Interviewer: We have two sequences. The target, a cyclic nucleotide-binding domain-containing protein from Maritalea, is: MALEKMIEVLGQVSFFQNFSQDQIKLVAFVSDFRHVQQGDLLVQEGDVAEGAFILVSGRLAVEHKGGTHHDSVIEDAGALIGDMALLAATPRAASMRALTECEVVFVPRTHFKKLIQTYPELGEMMSSHIRQSLSNYVGNLTSIRAKLKSG
The starting binder, a nanobody, is: EVQLVESGGGLVQPGGSLRLSCAASGRLFGYYLMGWYRQAPGKGRELVAGILSGAGLIGYADSVKGRFTISRDNAKNTLYLQMNSLRPEDTAVYYCAFERFDLSSPRGPSPFYWGQGTLVTVSS

Predicted starting complex, target first:
């Protein structure tokens, strides 16, 4: 883990735009860089999600089973993949395959939940971000509130 | 104010072990990271291992995972780094560090305290 590099990377991600430097350090401390070779999967549909990813560089194709290739491409640096996986152990909704070599940050759910349980200020910031994302997601029936520890 | 004093460095053969100690004095309260950094000749300091207060989460640099173990004795106010399977590339000055945070403030860097360092040399 290169903590100083991780702090720098996370500080430029729009998801963390309103986080304090110390809050970013906490998230950085529990996060890992991962590299994915062109053609390899980052995640496989149906696997239980163990955390969220943040794209640092490269391009990821979204793939669905059943022969439908629908294919949106995730290429914006700072894109957060699987925000729900930070809160709940749910199956990945789609596979993601590297179209180029990719660098990502992985934020593991178990460590992240420990952080938000231990540091209330971080928990409040995360809850606010998730509520805002949910309000923007009109067609999605998944309930973020049912997956957050109430209160 | 926090004062940190490292000990336990020395010369060791590849494959050997050392245990570093860091005695802390002063008041260790609030939210903080306490850990070990190292600086090899001609390079910057890098975090080797750390423990977060409260959460108790421990992190390691990839280059030392499985070989080094950080631990803390709260009764003695002492931080340890057990270094096993040492390699020549582990040669560095090792520093104990303490960083206090304020999670409610968007300000710049939090107070950071360092020890004097202890030299570890891994050489045949």
């Amino acid at each position: 883990m290169a903590l100083e590099k991780m702090i720098e990377v996370l500080g430029q991600v729009s998801f963390f735009q309103n986080f304090s430097q110390d809050q970013i350090k906490l998230v950085a401390f529990v996060s890992d860089f991962r590299h994915v070779q062109q053609g390899d999967l980052l995640v496989q549909e149906g696997d239980v999600a163990e955390g969220a990813f943040i794209l640092v560089s490269g391009r990821l194709a979204v793939e669905h089973k059943g022969g439908t290739h629908h294919d949106s491409v995730i290429e914006d640096a700072g894109a957060l993949i699987g925000d729900m996986a930070l809160l709940a152990a749910t199956p990945r909704a789609a596979s993601m395959r590297a179209l180029t070599e990719c660098e990502v940050v992985f934020v593991p759910r178990t460590h992240f939940k420990k952080l938000i349980q231990t540091y209330p200020e971080l928990g409040e910031m995360m809850s606010s971000h998730i509520r805002q994302s949910l309000s923007n997601y009109v067609g999605n029936l998944t309930s973020i509130r049912a997956k957050l520890k109430s209160g | 104010e926090v004062q940190l004093v490292e000990s336990g460095g020395g010369l060791v053969q590849p494959g050997g072990s050392l245990r570093l100690s860091c005695a802390a004095s002063g008041r260790l309260f609030g939210y903080y990271l306490m850990g070990w950094y190292r600086q090899a000749p001609g390079k910057g300091r890098e975090l080797v291992a750390g423990i977060l207060s409260g959460a108790g989460l421990i992190g390691y640099a990839d280059s030392v995972k499985g070989r080094f173990t950080i631990s803390r004795d709260n009764a003695k106010n002492t931080l340890y780094l057990q270094m096993n399977s040492l390699r020549p590339e582990d040669t560095a000055v090792y520093y104990c560090a303490f960083e206090r945070f304020d999670l409610s403030s968007p300000r710049g860097p939090s107070p950071f305290y360092w020890g004097q360092g202890t030299l570890v040399t891994v050489s045949s």
Where does the one sit on the other?

Designer: Numbering runs sequentially along each chain. The site centres on two target helical stretches and the loop beside them. Target Leu26 and Phe29 offer a greasy surface, which binder Leu33 and Leu52 cover. Binder Leu57 lies against target His111, Lys114 and Leu115, while binder Tyr31 and Ala55 meet target Tyr119. The third loop, CDR3, runs along target Asp22, Lys25 and Glu121, so charge matters there. The structures are modelled, and every effect on binding we discuss is a computed interface score, not an experimental result.

Interviewer: Start in CDR3, with Ser104Arg. What does the serine do?

Designer: Ser104 has no lasting contact with the target. The substitution is predicted to boost binding, so Arg104 joins the current lead. The arginine lies against target Glu121 and forms a salt bridge with it. Opposite charges probably explain the gain.

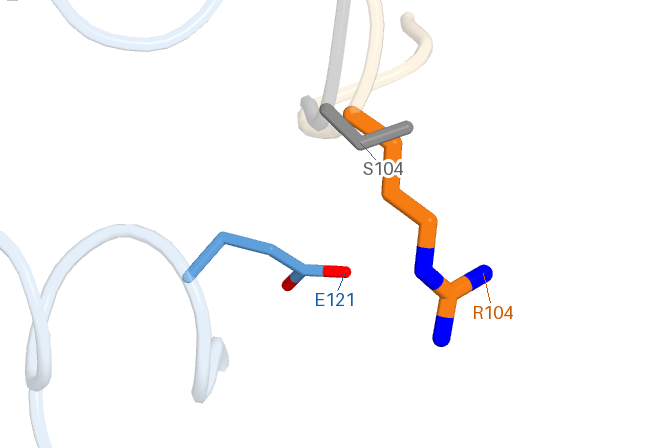
Binder Ser104Arg, with the old side chain gray, the new one orange and target Glu121 blue. Dashes in these pictures mark polar contacts in a single prediction; the discussion ignores those that don't recur across predictions.

Interviewer: The next mutant pairs Ser105Gln with Pro109Leu, also in CDR3. What is there to lose?

Designer: Little: Ser105 only grazes target Ser20, and Pro109 touches nothing consistently. Predicted binding stays about level, and the current lead is unchanged. Gln105 and Leu109 make no more of the target than their predecessors did. The Arg104 salt bridge to Glu121 disappears from this model, yet the score hardly moves, so that bridge may not be essential.

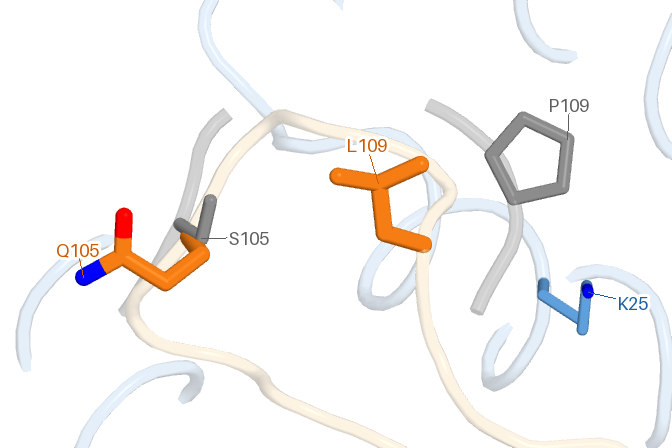
Binder Ser105Gln and Pro109Leu, with target Lys25 drawn.

Interviewer: What about Leu103Tyr? That leucine looks busy.

Designer: It is. Leu103 touches target Asp22, Gln23, Leu26, Tyr119 and Glu121. With tyrosine, the mutant comes out behind in the prediction, and leucine stays. Tyr103 reaches Tyr119, Pro120 and Glu121, and its backbone hydrogen-bonds to Gln23, but it gives up Asp22 and Leu26. Losing the greasy contact with Leu26 is a likely cause.

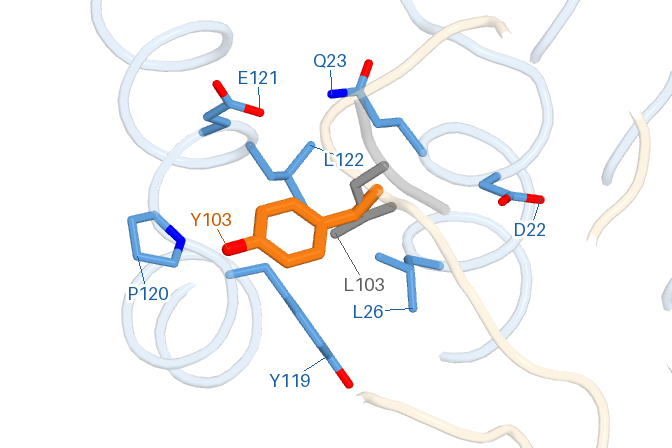
Binder Leu103Tyr among target residues including Leu26, Tyr119, Pro120 and Glu121.

Interviewer: Leu52Phe in CDR2 trades one greasy side chain for a larger one. Leu52 covers target Leu26 and Phe29. Does the extra size help?

Designer: The predicted effect is strongly negative, and Leu52 is kept. The model finds no reliable placement for this mutant, so its contacts can't be interpreted. Phenylalanine may simply be too bulky here, but that is a guess from size alone.

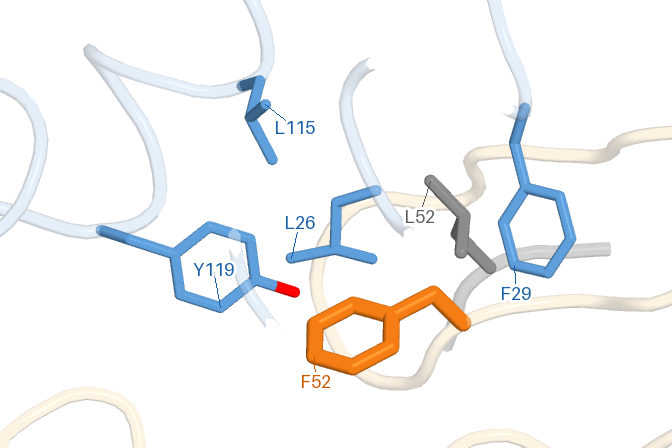
Binder Leu52Phe near target Leu26, Phe29, Leu115 and Tyr119.

Interviewer: Now a double mutant, Phe29Ser in CDR1 with Ile58Thr in CDR2. Both put a polar residue where a greasy one was.

Designer: Binder Phe29, not to be confused with the target's Phe29, has no lasting contact. Ile58 only skims target Phe29. Together the substitutions come out ahead in the prediction, and both are carried forward. The contacts don't explain why: Ser29 still touches nothing consistently, and Thr58 skims the same phenylalanine. Nor can we say which one matters.

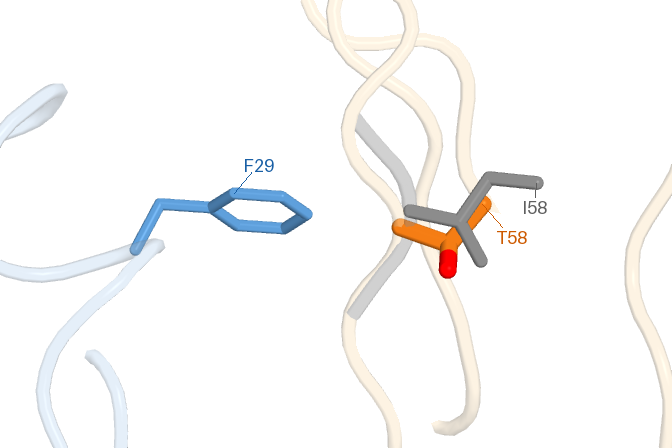
Binder Ile58Thr beside target Phe29.

Interviewer: Ser53Ala and Arg104Tyr come next. One alters CDR2, and the other replaces the arginine gained earlier.

Designer: In the current lead, the backbone of Ser53 hydrogen-bonds to target Tyr119, and Arg104 has its contact and salt bridge with Glu121. The pair is predicted to diminish binding severely, so neither is kept. Ala53 makes no lasting contact, while Tyr104 still touches Glu121 but cannot pair with its charge. Those losses fit the direction, though not clearly the size, since the salt bridge vanished once before at no predicted cost. The two effects can't be separated.

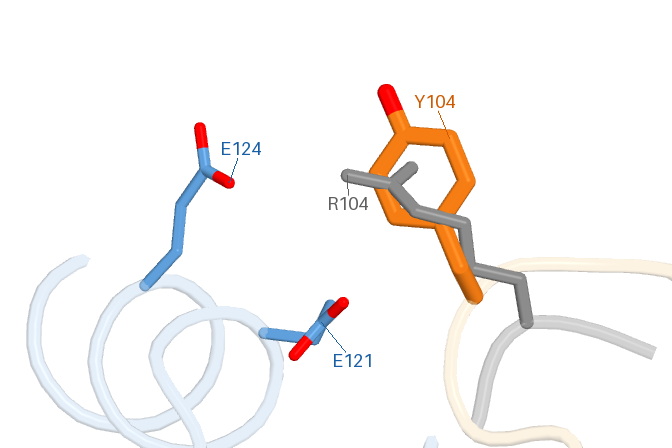
Binder Arg104Tyr near target Glu121 and Glu124.

Interviewer: Then Leu57Ile, a change of shape, with Glu99Phe, a change of charge.

Designer: Leu57 touches target His111, Lys114 and Leu115, and Glu99 forms a salt bridge with Lys25. This mutant falls behind in the prediction, and the current lead stands. Ile57 keeps its contacts and adds Val30. Phe99 touches Asp22 and Lys25, but an uncharged ring cannot replace the salt bridge, a plausible reason for the drop. Elsewhere, Ala55 gains a backbone hydrogen bond to Lys114, and Lys65 loses its salt bridge with Asp32. The share due to Leu57Ile is unknown.

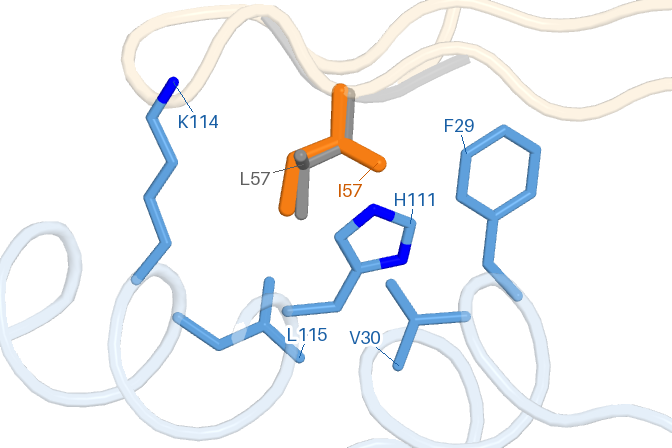
Binder Leu57Ile with target Phe29, Val30, His111, Lys114 and Leu115.

Interviewer: A triple mutant follows: Ala55Ser in CDR2, with Phe101Leu and Asp102Asn in CDR3. What do the old residues do?

Designer: Ala55 touches target Thr118 and Tyr119, with a backbone hydrogen bond to Tyr119. Phe101 touches Asp22 and Leu26, and the backbone of Asp102 hydrogen-bonds to Asp22. The predicted effect is positive, so all three substitutions enter the current lead. Ser55 keeps the old contacts, adds Lys114, and makes a side-chain hydrogen bond to Tyr119. Leu101 holds on to Leu26 alone, and Asn102 retains the backbone bond. Removing a negative charge beside Asp22 may help, but the model doesn't show which substitution earns the gain.

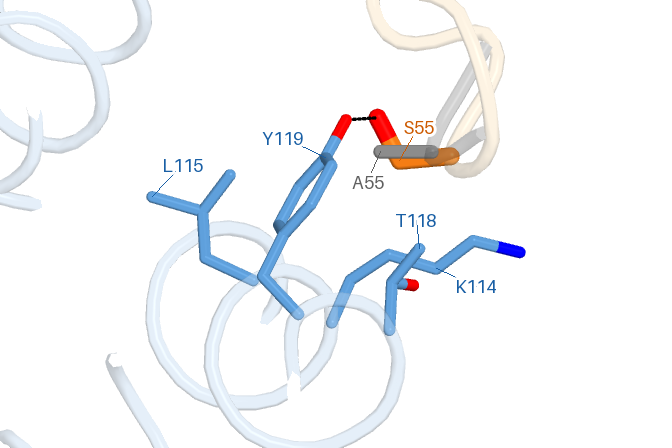
Binder Ala55Ser beside target Lys114, Leu115, Thr118 and Tyr119.

Interviewer: Arg107Ser removes a positive charge from CDR3. Is that charge in use?

Designer: Hardly, as Arg107 only brushes target Gln21. The substitution is predicted to make no real difference, and arginine stays. Ser107 lightly touches Ser20, Gln21 and Asp22. With so little contact before or after, a flat result is unsurprising.

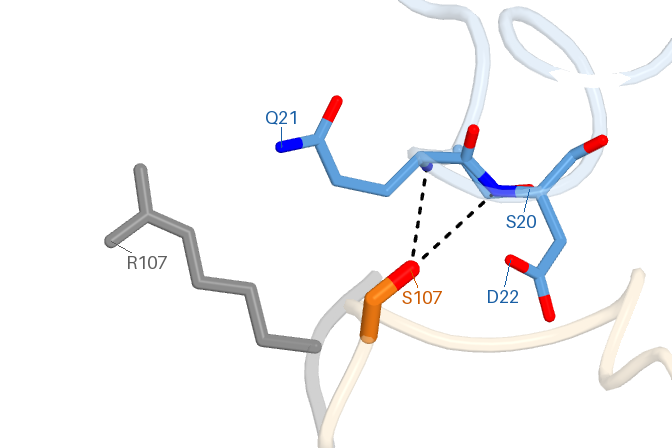
Binder Arg107Ser near target Ser20, Gln21 and Asp22.

Interviewer: Tyr31Phe takes a hydroxyl from CDR1, and Leu57Ala shortens the CDR2 leucine. How do they fare together?

Designer: Tyr31 touches target Tyr119 and Pro120, and Leu57 still covers His111, Lys114 and Leu115. The mutant lands far behind in the prediction and is dropped. Phe31 keeps only Tyr119, while Ala57 loses all three of leucine's contacts and just skims Phe29 and Val30. Some hydrogen bonds to Tyr119 shift or vanish, and Leu101 lets go of Leu26. Alanine is probably too small to fill leucine's place, although the pair alone doesn't prove it.

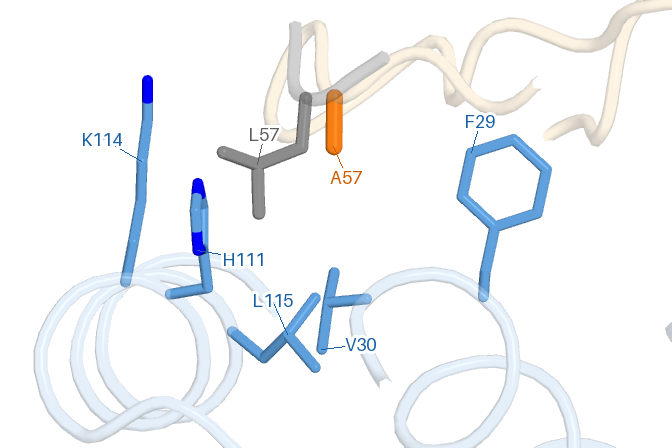
Binder Leu57Ala with target Phe29, Val30, His111, Lys114 and Leu115.

Interviewer: Another triple: Gly50Phe in CDR2, with Arg100Lys and Ser105Thr in CDR3.

Designer: All three old residues touch the target only lightly: Gly50 at Phe29, Arg100 at Asp22 and Ser105 at Ser20. Even so, the predicted effect is negative, and large. None is adopted. Phe50 gains a fuller contact with Phe29, Lys100 and Thr105 change little, and Ser55 loses touch with Lys114. The listed contacts don't account for so big a drop. A bulky ring in place of glycine is one suspect, but it isn't isolated.

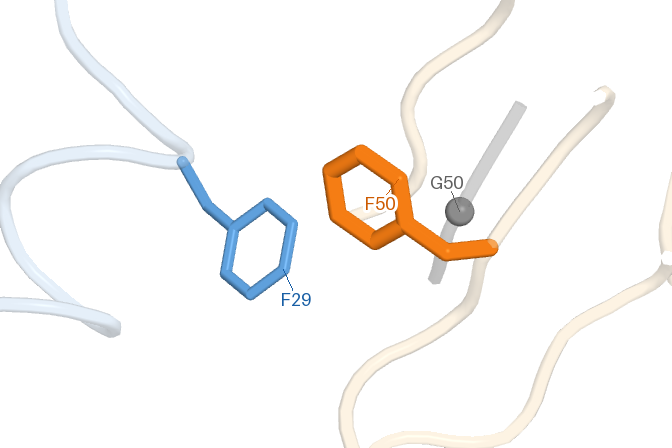
Binder Gly50Phe beside target Phe29.

Interviewer: Tyr31Phe returns, this time with Asn102Gln. What is at stake?

Designer: Tyr31's contacts with target Tyr119 and Pro120, and the backbone hydrogen bond from Asn102 to Asp22. Predicted binding is practically unchanged, so the current lead stays put. Phe31 again keeps Tyr119 and loses Pro120, and Gln102 preserves the backbone bond. An aromatic ring at 31 may be enough. This also makes Leu57Ala the likelier culprit in the earlier Tyr31Phe pair.

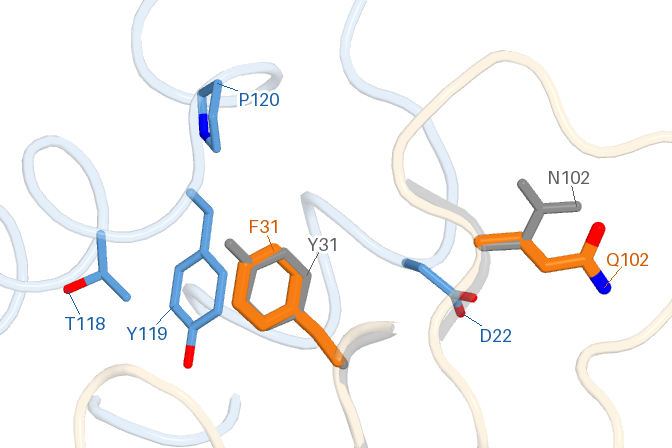
Binder Tyr31Phe and Asn102Gln near target Asp22, Thr118, Tyr119 and Pro120.

Interviewer: Arg107Ser also comes back, with Pro109Gly and Pro111Glu. Do these CDR3 positions matter together?

Designer: Arg107 only brushes Gln21, and neither proline has a lasting contact. The score barely responds, and nothing is carried forward. The backbone of Gly109 gains a hydrogen bond to Asp22, and Pro106 forms one with Gln21, backbone to backbone. Meanwhile Ser110 loses its hydrogen bond to Asp22. These gains and losses may roughly cancel.

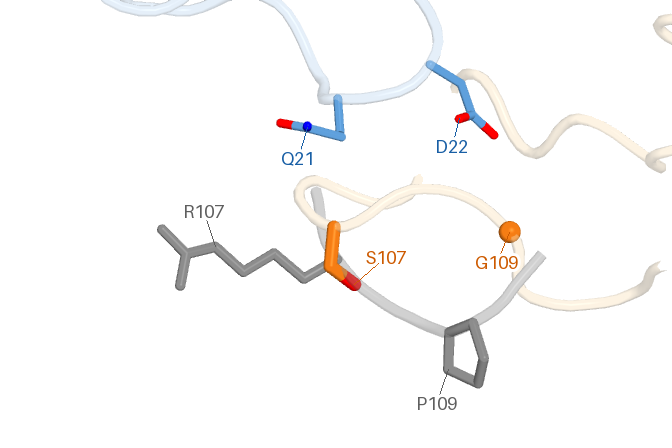
Binder Arg107Ser and Pro109Gly near target Gln21 and Asp22.

Interviewer: Leu101Ile is a subtle one, with the same size and greasiness but a different shape. Leu101 rests on target Leu26. Is shape enough to matter?

Designer: Apparently so: isoleucine is predicted to diminish binding, and leucine remains. Ile101 still touches Leu26 and even adds Asp22. However, Leu103 next door loses its backbone hydrogen bond to Gln23, which may be part of the cost.

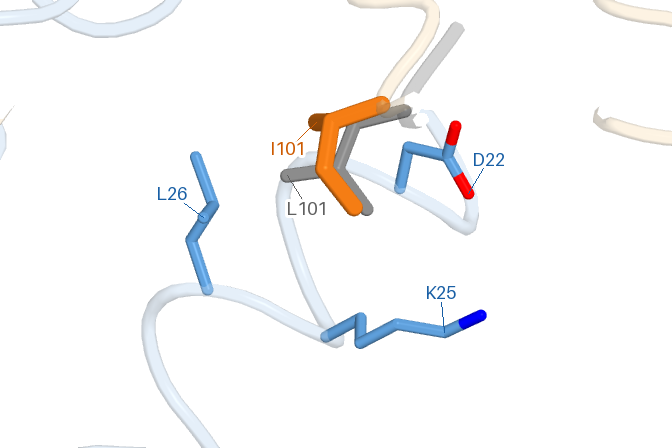
Binder Leu101Ile with target Asp22, Lys25 and Leu26.

Interviewer: And Pro109Gly alone, at a position with no lasting contact?

Designer: It neither gains nor loses noticeably in the prediction, so proline stays. Gly109 makes no lasting contact either, though the backbone bond between Pro106 and target Gln21 reappears. That bond seems to add little.

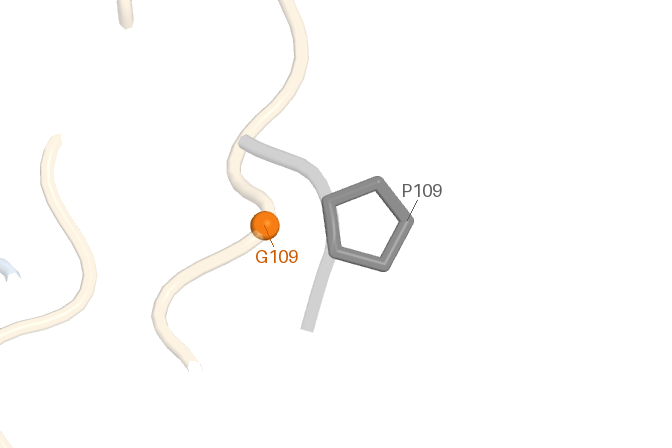
Binder Pro109Gly, with no target residue close enough to be drawn.

Interviewer: Then Tyr31Arg, Ile51Asn and Leu57Ile together. The arginine could meet an acid.

Designer: Tyr31 touches Tyr119 and Pro120, Ile51 skims Phe29, and Leu57 has its usual three partners. The mutant comes out behind in the prediction, and the current lead holds. Arg31 does form a salt bridge with Glu121, and Ile57 adds Phe29 and Val30 to leucine's contacts. But Ser53 and Ser55 lose hydrogen bonds to Tyr119, and Leu101 loses Leu26. Those losses may outweigh the new charge pair, with no single substitution to blame.

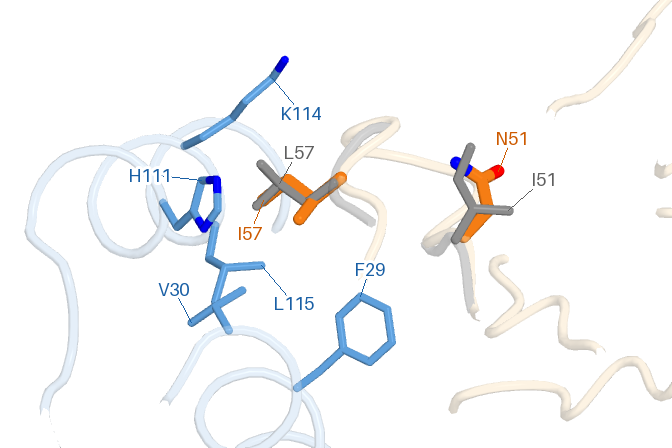
Binder Leu57Ile and Ile51Asn near target Phe29, Val30, His111, Lys114 and Leu115.

Interviewer: So which design finishes on top?

Designer: The lead carrying Phe29Ser, Ala55Ser, Ile58Thr, Phe101Leu, Asp102Asn and Ser104Arg. Its predicted binding is far better than the starting design's, and its modelled interface is confident. The full sequence is: EVQLVESGGGLVQPGGSLRLSCAASGRLSGYYLMGWYRQAPGKGRELVAGILSGSGLTGYADSVKGRFTISRDNAKNTLYLQMNSLRPEDTAVYYCAFERLNLRSPRGPSPFYWGQGTLVTVSS

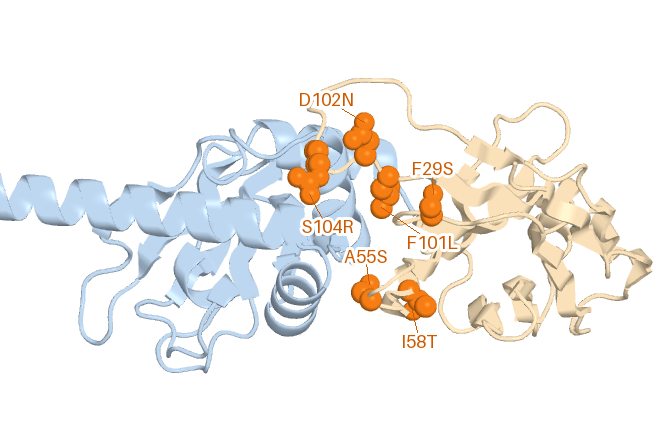
The whole final complex, with the target pale blue, the binder pale orange and the side chains that differ from the start as orange spheres.

Interviewer: What does this target want from a binder?

Designer: The predictions favor leucine at binder 52, 101 and 103, facing the greasy patch around target Leu26. Phenylalanine at 52, isoleucine at 101 and tyrosine at 103 all score worse. Leucine also looks best at 57, against His111, Lys114 and Leu115; alanine and isoleucine appear only in losing combinations, so that is less certain. At 31, an aromatic ring facing Tyr119 seems sufficient.

Around the acids, Arg104 suits Glu121, and uncharged Asn102 sits in a winning combination beside Asp22. Glu99 is worth keeping opposite Lys25, though its replacement was tested only alongside Leu57Ile. Small serines at 53 and 55 accompany the hydrogen bonds to Tyr119, again without isolated proof. Positions 105, 107 and 109 tolerate change but have offered no gain. What to avoid is extra bulk at 52, probably also at 50, and trading a well-placed leucine for a new contact elsewhere.